Sequence changes in a minibinder against a Micrococcales response regulator

The target is a response regulator transcription factor from Micrococcales, possibly a single domain of it: MARSRFRWAQALLGAGDRNAAEIEAAQALEEAEAMGAAPLAEAVRALGRRGRLDLPGVRRSTTAVLTEREEEVLLLVAQGLTNRQIGERLFISGKTVSVHVSNVLAKLGASGRAEAVSLAHQRGLLEV

The starting binder: SEDEEESRRVRRQVIRIFRRVMREAARGMSPEEIFREFKRQVYEYLGEELEDEDVMNLLLGAARRQ

The two are predicted to dock like this:
């Protein structure tokens, strides 16, 4: 049931029915947590954050926890490095850097790299 | 710029991967099977394995654009 509700919540959010998506996502989260399905529970939480849903036990936040790789990428973006230069430093492809940048932008609620850097400074995410 | 062009290219390919997986899913795949197949095809494109959280964020982002 939790997996089916997750797909339905995704579809409802994609269709713009935020209220219905919120109801279904809240139920999916409860079911995923009850059965110990951590990857599914995290997927539902991520859906709630991106869709600005009000889920039980999940605070709506302008900042999500960045992964260690995402923190590394954000720091290098703030230094003005290109995706290729970041990839060389981290031993990953520029395509993979693109993925991490995209996820950082989404987690910060930024529309682009410049805004992401500005928000990161404002929120103390960069060690100066 | 090169980074903007690359980002657009990557985004388009991720959306293509998403659509391909969803067409296959119409034949009766669970959400877990959809995730696993999406992750596999993303790996084929990137040549590198991503953490599950990163893959899920790509999947949800692609779904939202439909």
């Amino acid at each position: 049931m939790a997996r089916s509700r997750f797909r339905w919540a995704q579809a409802l959010l994609g269709a713009g029915d935020r209220n219905a998506a919120e109801i279904e996502a809240a139920q999916a989260l409860e079911e995923a947590e009850a059965m110990g399905a951590a990857p599914l529970a995290e997927a539902v939480r991520a859906l709630g954050r991106r869709g600005r849903l009000d889920l039980p036990g999940v605070r709506r936040s302008t900042t999500a926890v960045l992964t260690e790789r995402e923190e590394e990428v954000l720091l290098l973006v703030a230094q003005g490095l290109t995706n290729r230069q970041i990839g060389e430093r981290l031993f990953i492809s520029g395509k993979t850097v693109s993925v991490h940048v995209s996820n950082v932008l989404a987690k910060l609620g930024a529309s682009g790299r410049a805004e992401a850097v500005s928000l990161a400074h404002q929120r103390g995410l960069l060690e100066v | 710029s090169e980074d903007e062009e690359e980002s657009r290219r990557v985004r388009r390919q991720v959306i293509r991967i998403f659509r391909r997986v969803m067409r296959e899913a119409a034949r009766g795949m669970s959400p877990e099977e959809i995730f696993r197949e999406f992750k596999r095809q993303v790996y084929e494109y990137l040549g590198e394995e991503l953490e599950d959280e990163d893959v899920m964020n790509l999947l949800l982002g692609a779904a939202r654009r439909q």

None of these binders has been made or tested, and all structures and outcomes are computed.

The first mutant changes binder arginine 64 to leucine. In the starting design, which is the reference until a mutant surpasses it, Arg64 only grazes the target's Gly51. The variant is predicted to bind about as strongly and is not kept. Leu64 rests against target Leu13 and Arg50, but this added contact apparently counts for little.

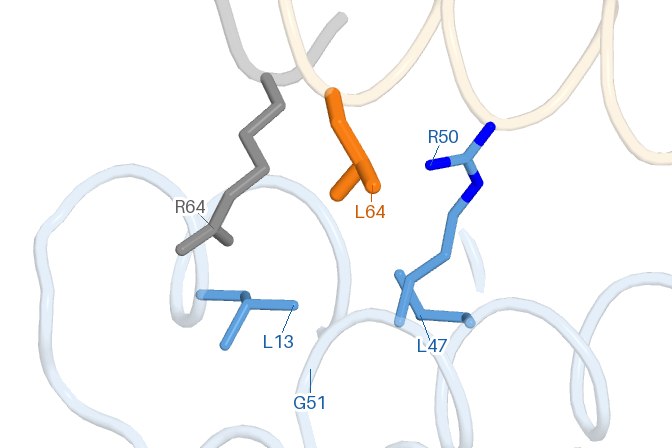
Arginine 64 to leucine near target Leu13, Leu47, Arg50 and Gly51, with the old side chain gray, the new one orange and target residues blue. The close-ups each come from a single predicted structure, whose polar contacts are dashed; the discussion ignores those that don't recur across predictions.

The next mutant combines methionine 29 to isoleucine, isoleucine 34 to valine and leucine 58 to asparagine. Of the old residues, only Leu58 keeps a steady contact, with the target's Val99. The predicted verdict is reduced binding, and the mutant cannot be placed reliably on the target. A polar amide is a plausible mismatch for valine, although the other edits could disturb the binder's fold.

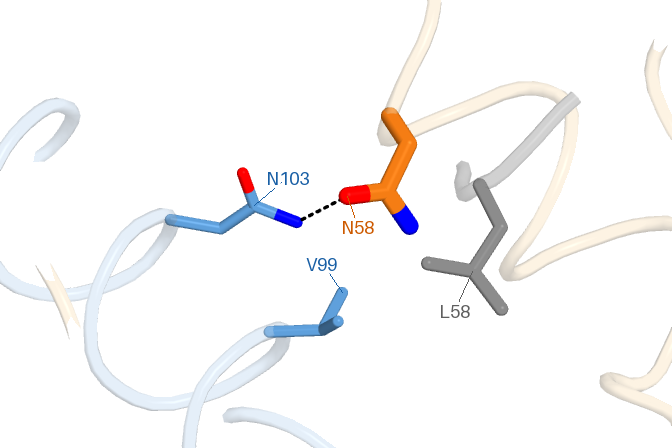
Leucine 58 to asparagine beside target Val99 and Asn103.

In helix 3, glutamate 53 goes to serine, aspartate 54 to threonine and leucine 60 to phenylalanine. Glu53 forms a salt bridge with target Lys107, Asp54 hydrogen-bonds to target Asn103, and Leu60 lies among target Phe6, Gln10, Leu47 and Arg50. Against the reference, the edits are predicted to leave a far poorer binder. No dependable binding mode emerges, and lost polar pairings cannot be separated from possible crowding by the ring.

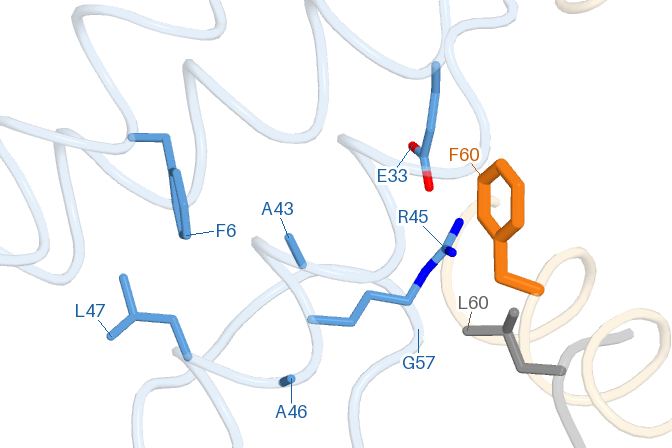
Leucine 60 to phenylalanine near target Phe6, Ala43, Ala46 and Leu47.

In helix 1, serine 7 goes to valine. Ser7 makes a hydrogen bond to the target's Ser98. The computed call is greatly improved binding, and this mutant becomes the reference. Val7 nestles against target Ser98, Val101 and Ser102, and the binder resettles, bringing its Val10 onto target Val99 and its Asp54 into a hydrogen bond with target Thr67. Covering this patch with a small nonpolar group is probably worth more than the serine's bond, which competes with water.

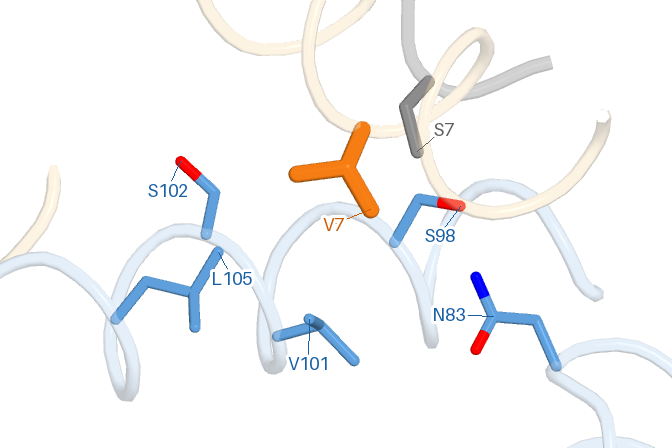
Serine 7 to valine among target Ser98, Val101, Ser102 and Leu105.

Aspartate 54 to threonine is next paired with asparagine 57 to serine. Asp54 bonds to target Thr67 and touches His100, but sits near the like charge of Glu70. Asn57 bonds to that glutamate and leans on target Lys107. In the prediction the mutant outperforms the reference, which it replaces. With the binder repositioned, Thr54 only brushes target Val99, His100 and Asn103, while Ser57 hydrogen-bonds to Lys107. The shorter serine may suit this polar spot, but the pair does not show which edit helps.

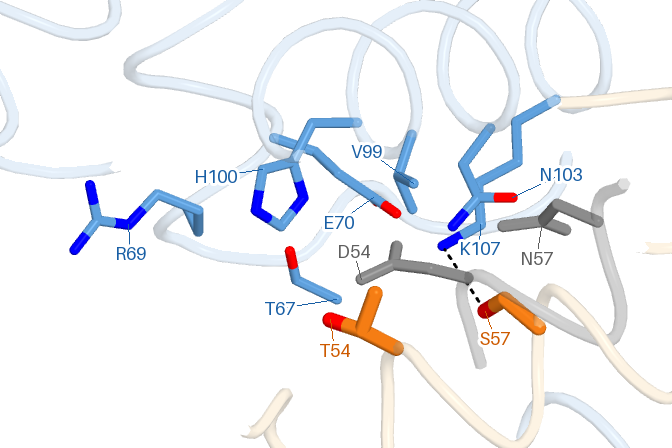
Aspartate 54 to threonine and asparagine 57 to serine near target Thr67, Glu70, His100, Asn103 and Lys107.

In helix 2, tyrosine 45, which lies against the target's Lys95, goes to tryptophan. Per the model, binding moves neither up nor down to any clear degree, and the reference stands. Trp45 reaches target Val99 as well as Lys95, with which it makes a backbone hydrogen bond. The gains may be offset in helix 1, where binder Asp3 leaves target Thr82 and binder Glu6 loses a bond to target Ser98.

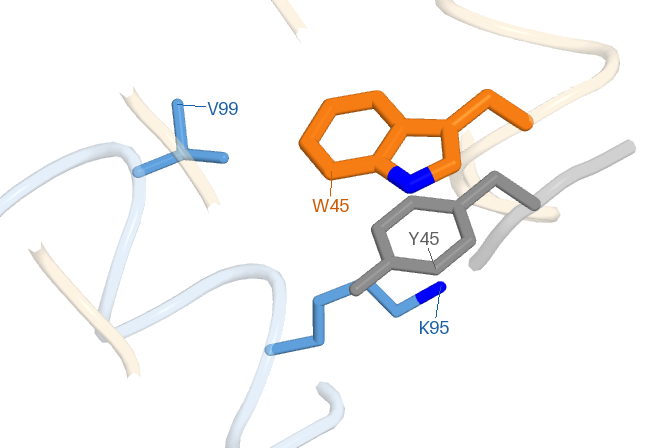
Tyrosine 45 to tryptophan beside target Lys95 and Val99.

Another mutant changes tyrosine 45 to glutamine, at the same contact with target Lys95. This variant is expected to bind far less strongly. Gln45 hardly reaches the lysine, and binder Leu46 and Glu48 come away from target Val99 and Ile92, respectively. A broad ring probably covers the lysine's hydrocarbon stem in a way that a slender polar chain cannot.

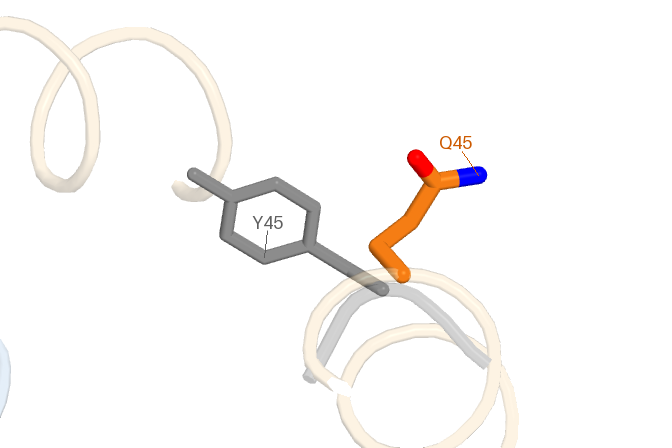
Tyrosine 45 to glutamine, with the earlier binder laid onto the new pose and no target residue near enough to draw.

Leucine 50 to glutamine alters a loop residue that lightly touches the target's Thr96 and Val99. The computed verdict is sharply reduced binding, with no trustworthy placement of the binder. Such faint contacts do not explain the loss. The leucine may instead hold the loop between helices 2 and 3 in shape.

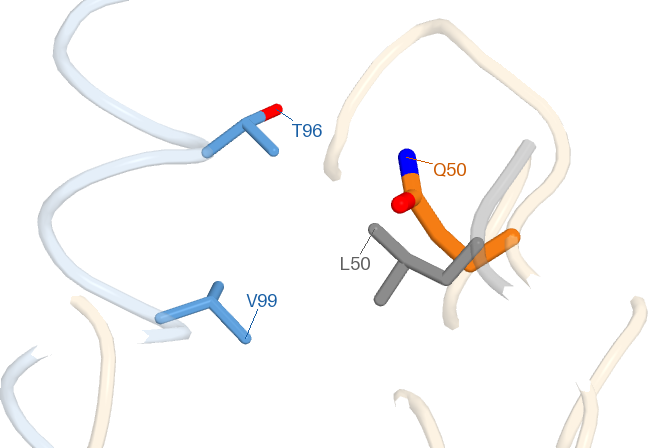
Leucine 50 to glutamine near target Thr96 and Val99, with the variant laid onto the earlier pose.

Aspartate 3 to proline comes with tyrosine 45 to phenylalanine and glutamate 48 to aspartate. Asp3 bonds to the backbone of target Asn83 and forms a salt bridge with Arg113. Tyr45 covers target Lys95, and Glu48 bonds to target Ser93 and Thr96. The edits are predicted to leave a much poorer binder than the reference. Phe45 and Asp48 preserve most of the old contacts, whereas Pro3 merely rests against Arg113. The lost polar anchor is a reasonable suspect, though no edit is isolated.

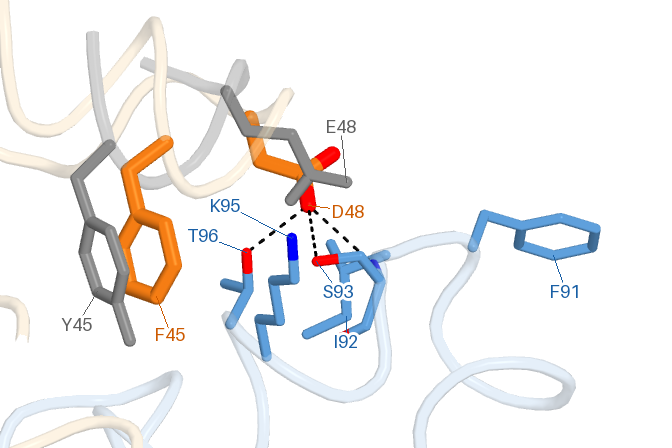
Glutamate 48 to aspartate and tyrosine 45 to phenylalanine near target Ile92, Ser93, Lys95 and Thr96.

Glutamine 13 to proline is combined with tyrosine 45 to tryptophan. Gln13 has no lasting target contact, and Tyr45 meets target Lys95. The modelled call is severely weakened binding. Trp45 makes the same contacts as when introduced alone, which points to the proline. Lacking a backbone amide hydrogen, Pro13 probably distorts helix 1, and binder Asp3 does lose its hold on target Asn83.

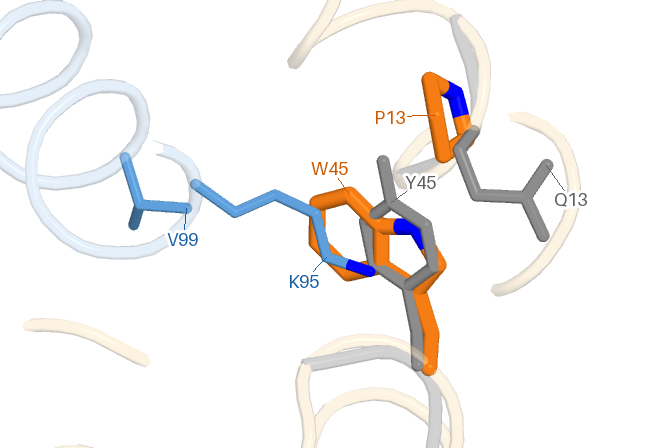
Tyrosine 45 to tryptophan and glutamine 13 to proline, with target Lys95 and Val99 and the earlier binder laid onto the new pose.

Tyrosine 45 to tryptophan, over target Lys95, is next joined by leucine 60 to glutamate. In the current reference, Leu60 has no steady partner on the target. Predicted binding roughly parallels the reference, which is retained. Trp45 again spans Lys95 and Val99, and Glu60 makes no regular contact, so this position seems able to take a charge in this arrangement.

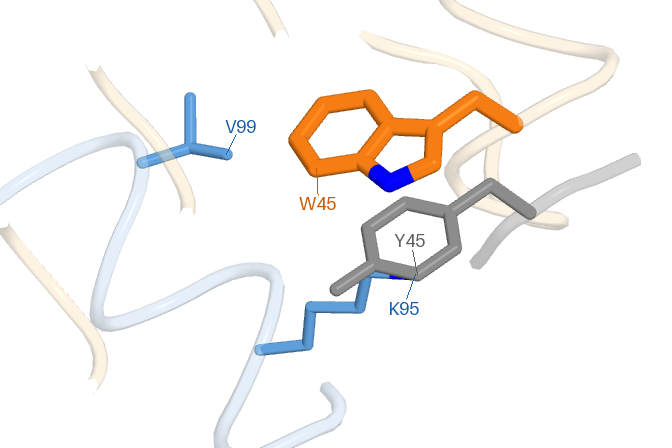
Tyrosine 45 to tryptophan against target Lys95 and Val99.

The following mutant carries isoleucine 15 to serine, tyrosine 45 to tryptophan and threonine 54 to aspartate. Ile15 makes no steady target contact, Tyr45 lies along target Lys95, and Thr54 skims target Val99, His100 and Asn103. Per the model, binding moves upward, and all three edits pass into a new reference. Ser15 stays off the target, Trp45 adds Val99, and Asp54 regains Thr67 and His100 despite the nearby Glu70. Binder Arg11 also gains hydrogen bonds to target Ser102.

Since tryptophan alone made little difference, the gain probably involves the other edits or their combination. The return of aspartate also hints that Ser57 drove the earlier improvement.

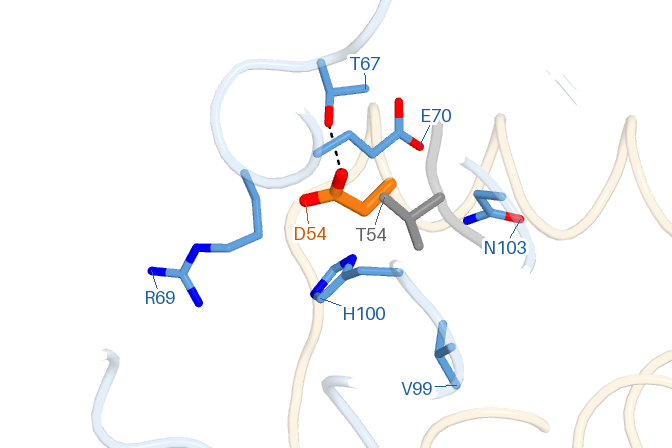
Threonine 54 to aspartate near target Thr67, Glu70, His100 and Asn103.

Leucine 50 then goes to histidine, glutamate 53 to asparagine and arginine 65 to lysine. Leu50 grazes target Thr96, Val99 and His100, Glu53 rests on target Thr67, and Arg65 has no regular partner. The variant is expected to bind far more weakly, and its position on the target is uncertain. The result echoes glutamine at position 50, though the other edits may contribute.

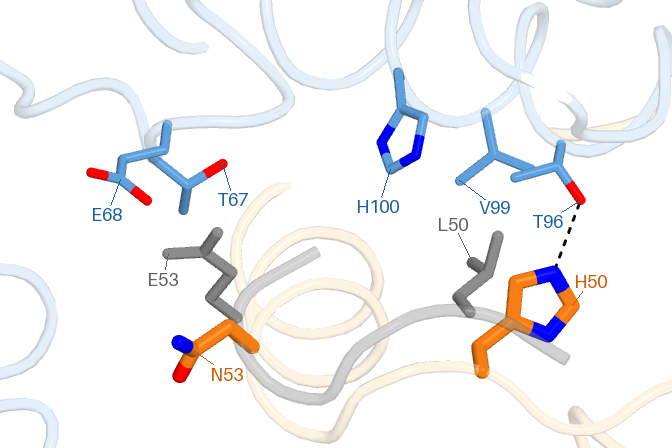
Leucine 50 to histidine and glutamate 53 to asparagine near target Thr67, Thr96, Val99 and His100.

In helix 1, glutamate 6 goes to arginine and arginine 11 to asparagine. Glu6 lies against the target's Ser98, and Arg11 hydrogen-bonds to target Ser102, including its backbone. The predicted verdict is greatly reduced binding, without a convincing arrangement of the complex. Asparagine may be too short to reach Ser102, and Arg6 could bring a positive charge close to target Lys95.

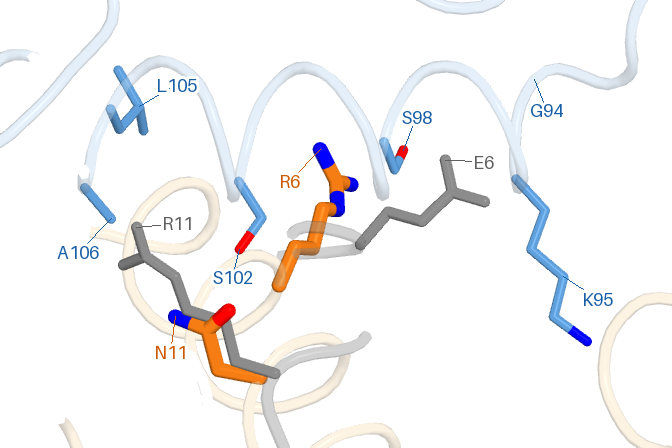
Glutamate 6 to arginine and arginine 11 to asparagine near target Lys95, Ser98 and Ser102, with the variant laid onto the earlier pose.

In the loop, glutamate 48 goes to glycine and leucine 50 to lysine. Glu48 hydrogen-bonds to target Ser93 and Thr96, while Leu50 just reaches target Thr96, Val99 and His100. The pair is predicted to leave a far poorer binder than the reference. Gly48 makes only glancing contacts, and Lys50 meets target Phe91 through packing and a backbone hydrogen bond as the binder moves. Losing the carboxylate's bonds and the leucine together probably unsettles the loop.

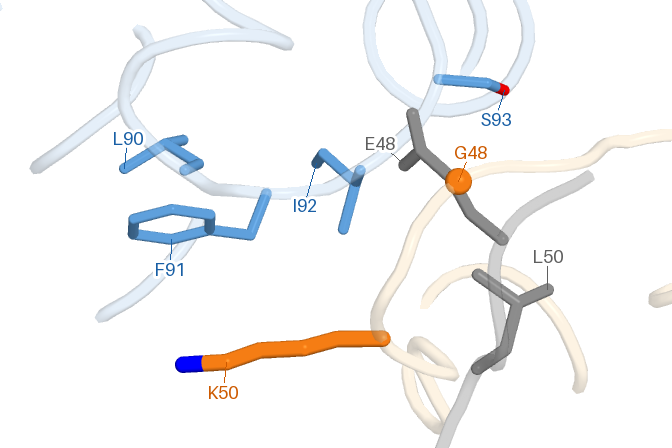
Glutamate 48 to glycine and leucine 50 to lysine near target Phe91, Ile92 and Ser93, with the earlier binder laid onto the new pose.

Arginine 64 to methionine changes a residue that now grazes the target's Ile23. The computed call is essentially unchanged binding, and the reference stays. Met64 finds no steady partner, which, like the leucine result, suggests a peripheral position.

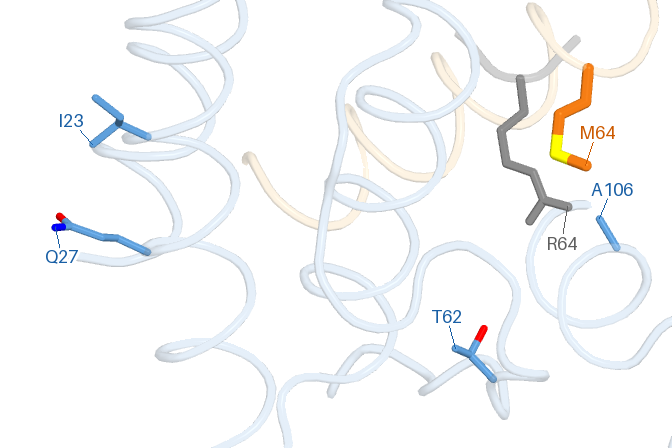
Arginine 64 to methionine near target Ile23, Gln27, Thr62 and Ala106.

The best design carries serine 7 to valine, isoleucine 15 to serine, tyrosine 45 to tryptophan and asparagine 57 to serine. It is predicted to bind far better than the starting binder, with a confidently modelled interface.

Its sequence: SEDEEEVRRVRRQVSRIFRRVMREAARGMSPEEIFREFKRQVYEWLGEELEDEDVMSLLLGAARRQ

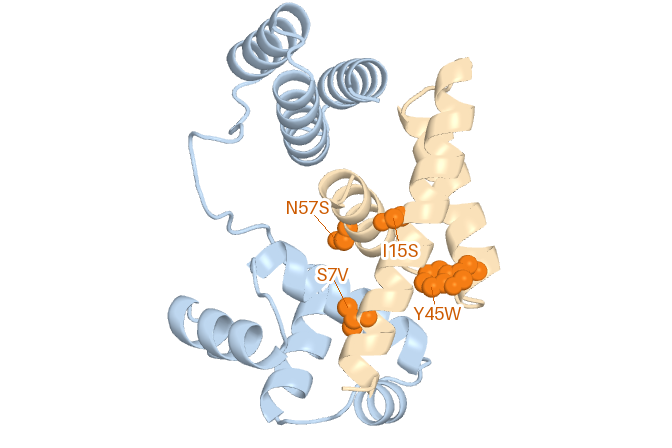
The final complex, with the target pale blue, the binder pale orange and side chains that differ from the start as orange spheres.

The predictions favor a binder that covers the target helix running from Lys95 to Lys107 with nonpolar side chains. The clearest gain comes from valine at binder position 7, against target Ser98, Val101 and Ser102. Binder Val10, Leu46 and Leu58 gather around target Val99, and position 45 suits a large ring, tyrosine or tryptophan, over target Lys95.

Polar anchors surround this core in the preferred model, though none is varied alone. Binder Asp3 pairs with target Asn83 and Arg113, binder Arg11 with Ser102, binder Glu48 with Ser93 and Thr96, binder Asp54 with Thr67, and binder Ser57 with Glu70 and Lys107. Binder position 64 tolerates substitution, as does 60 once it is off the target. The predictions disfavor glutamine at 45, proline within helix 1, and polar or charged replacements for Leu50, however slight its contact with the target.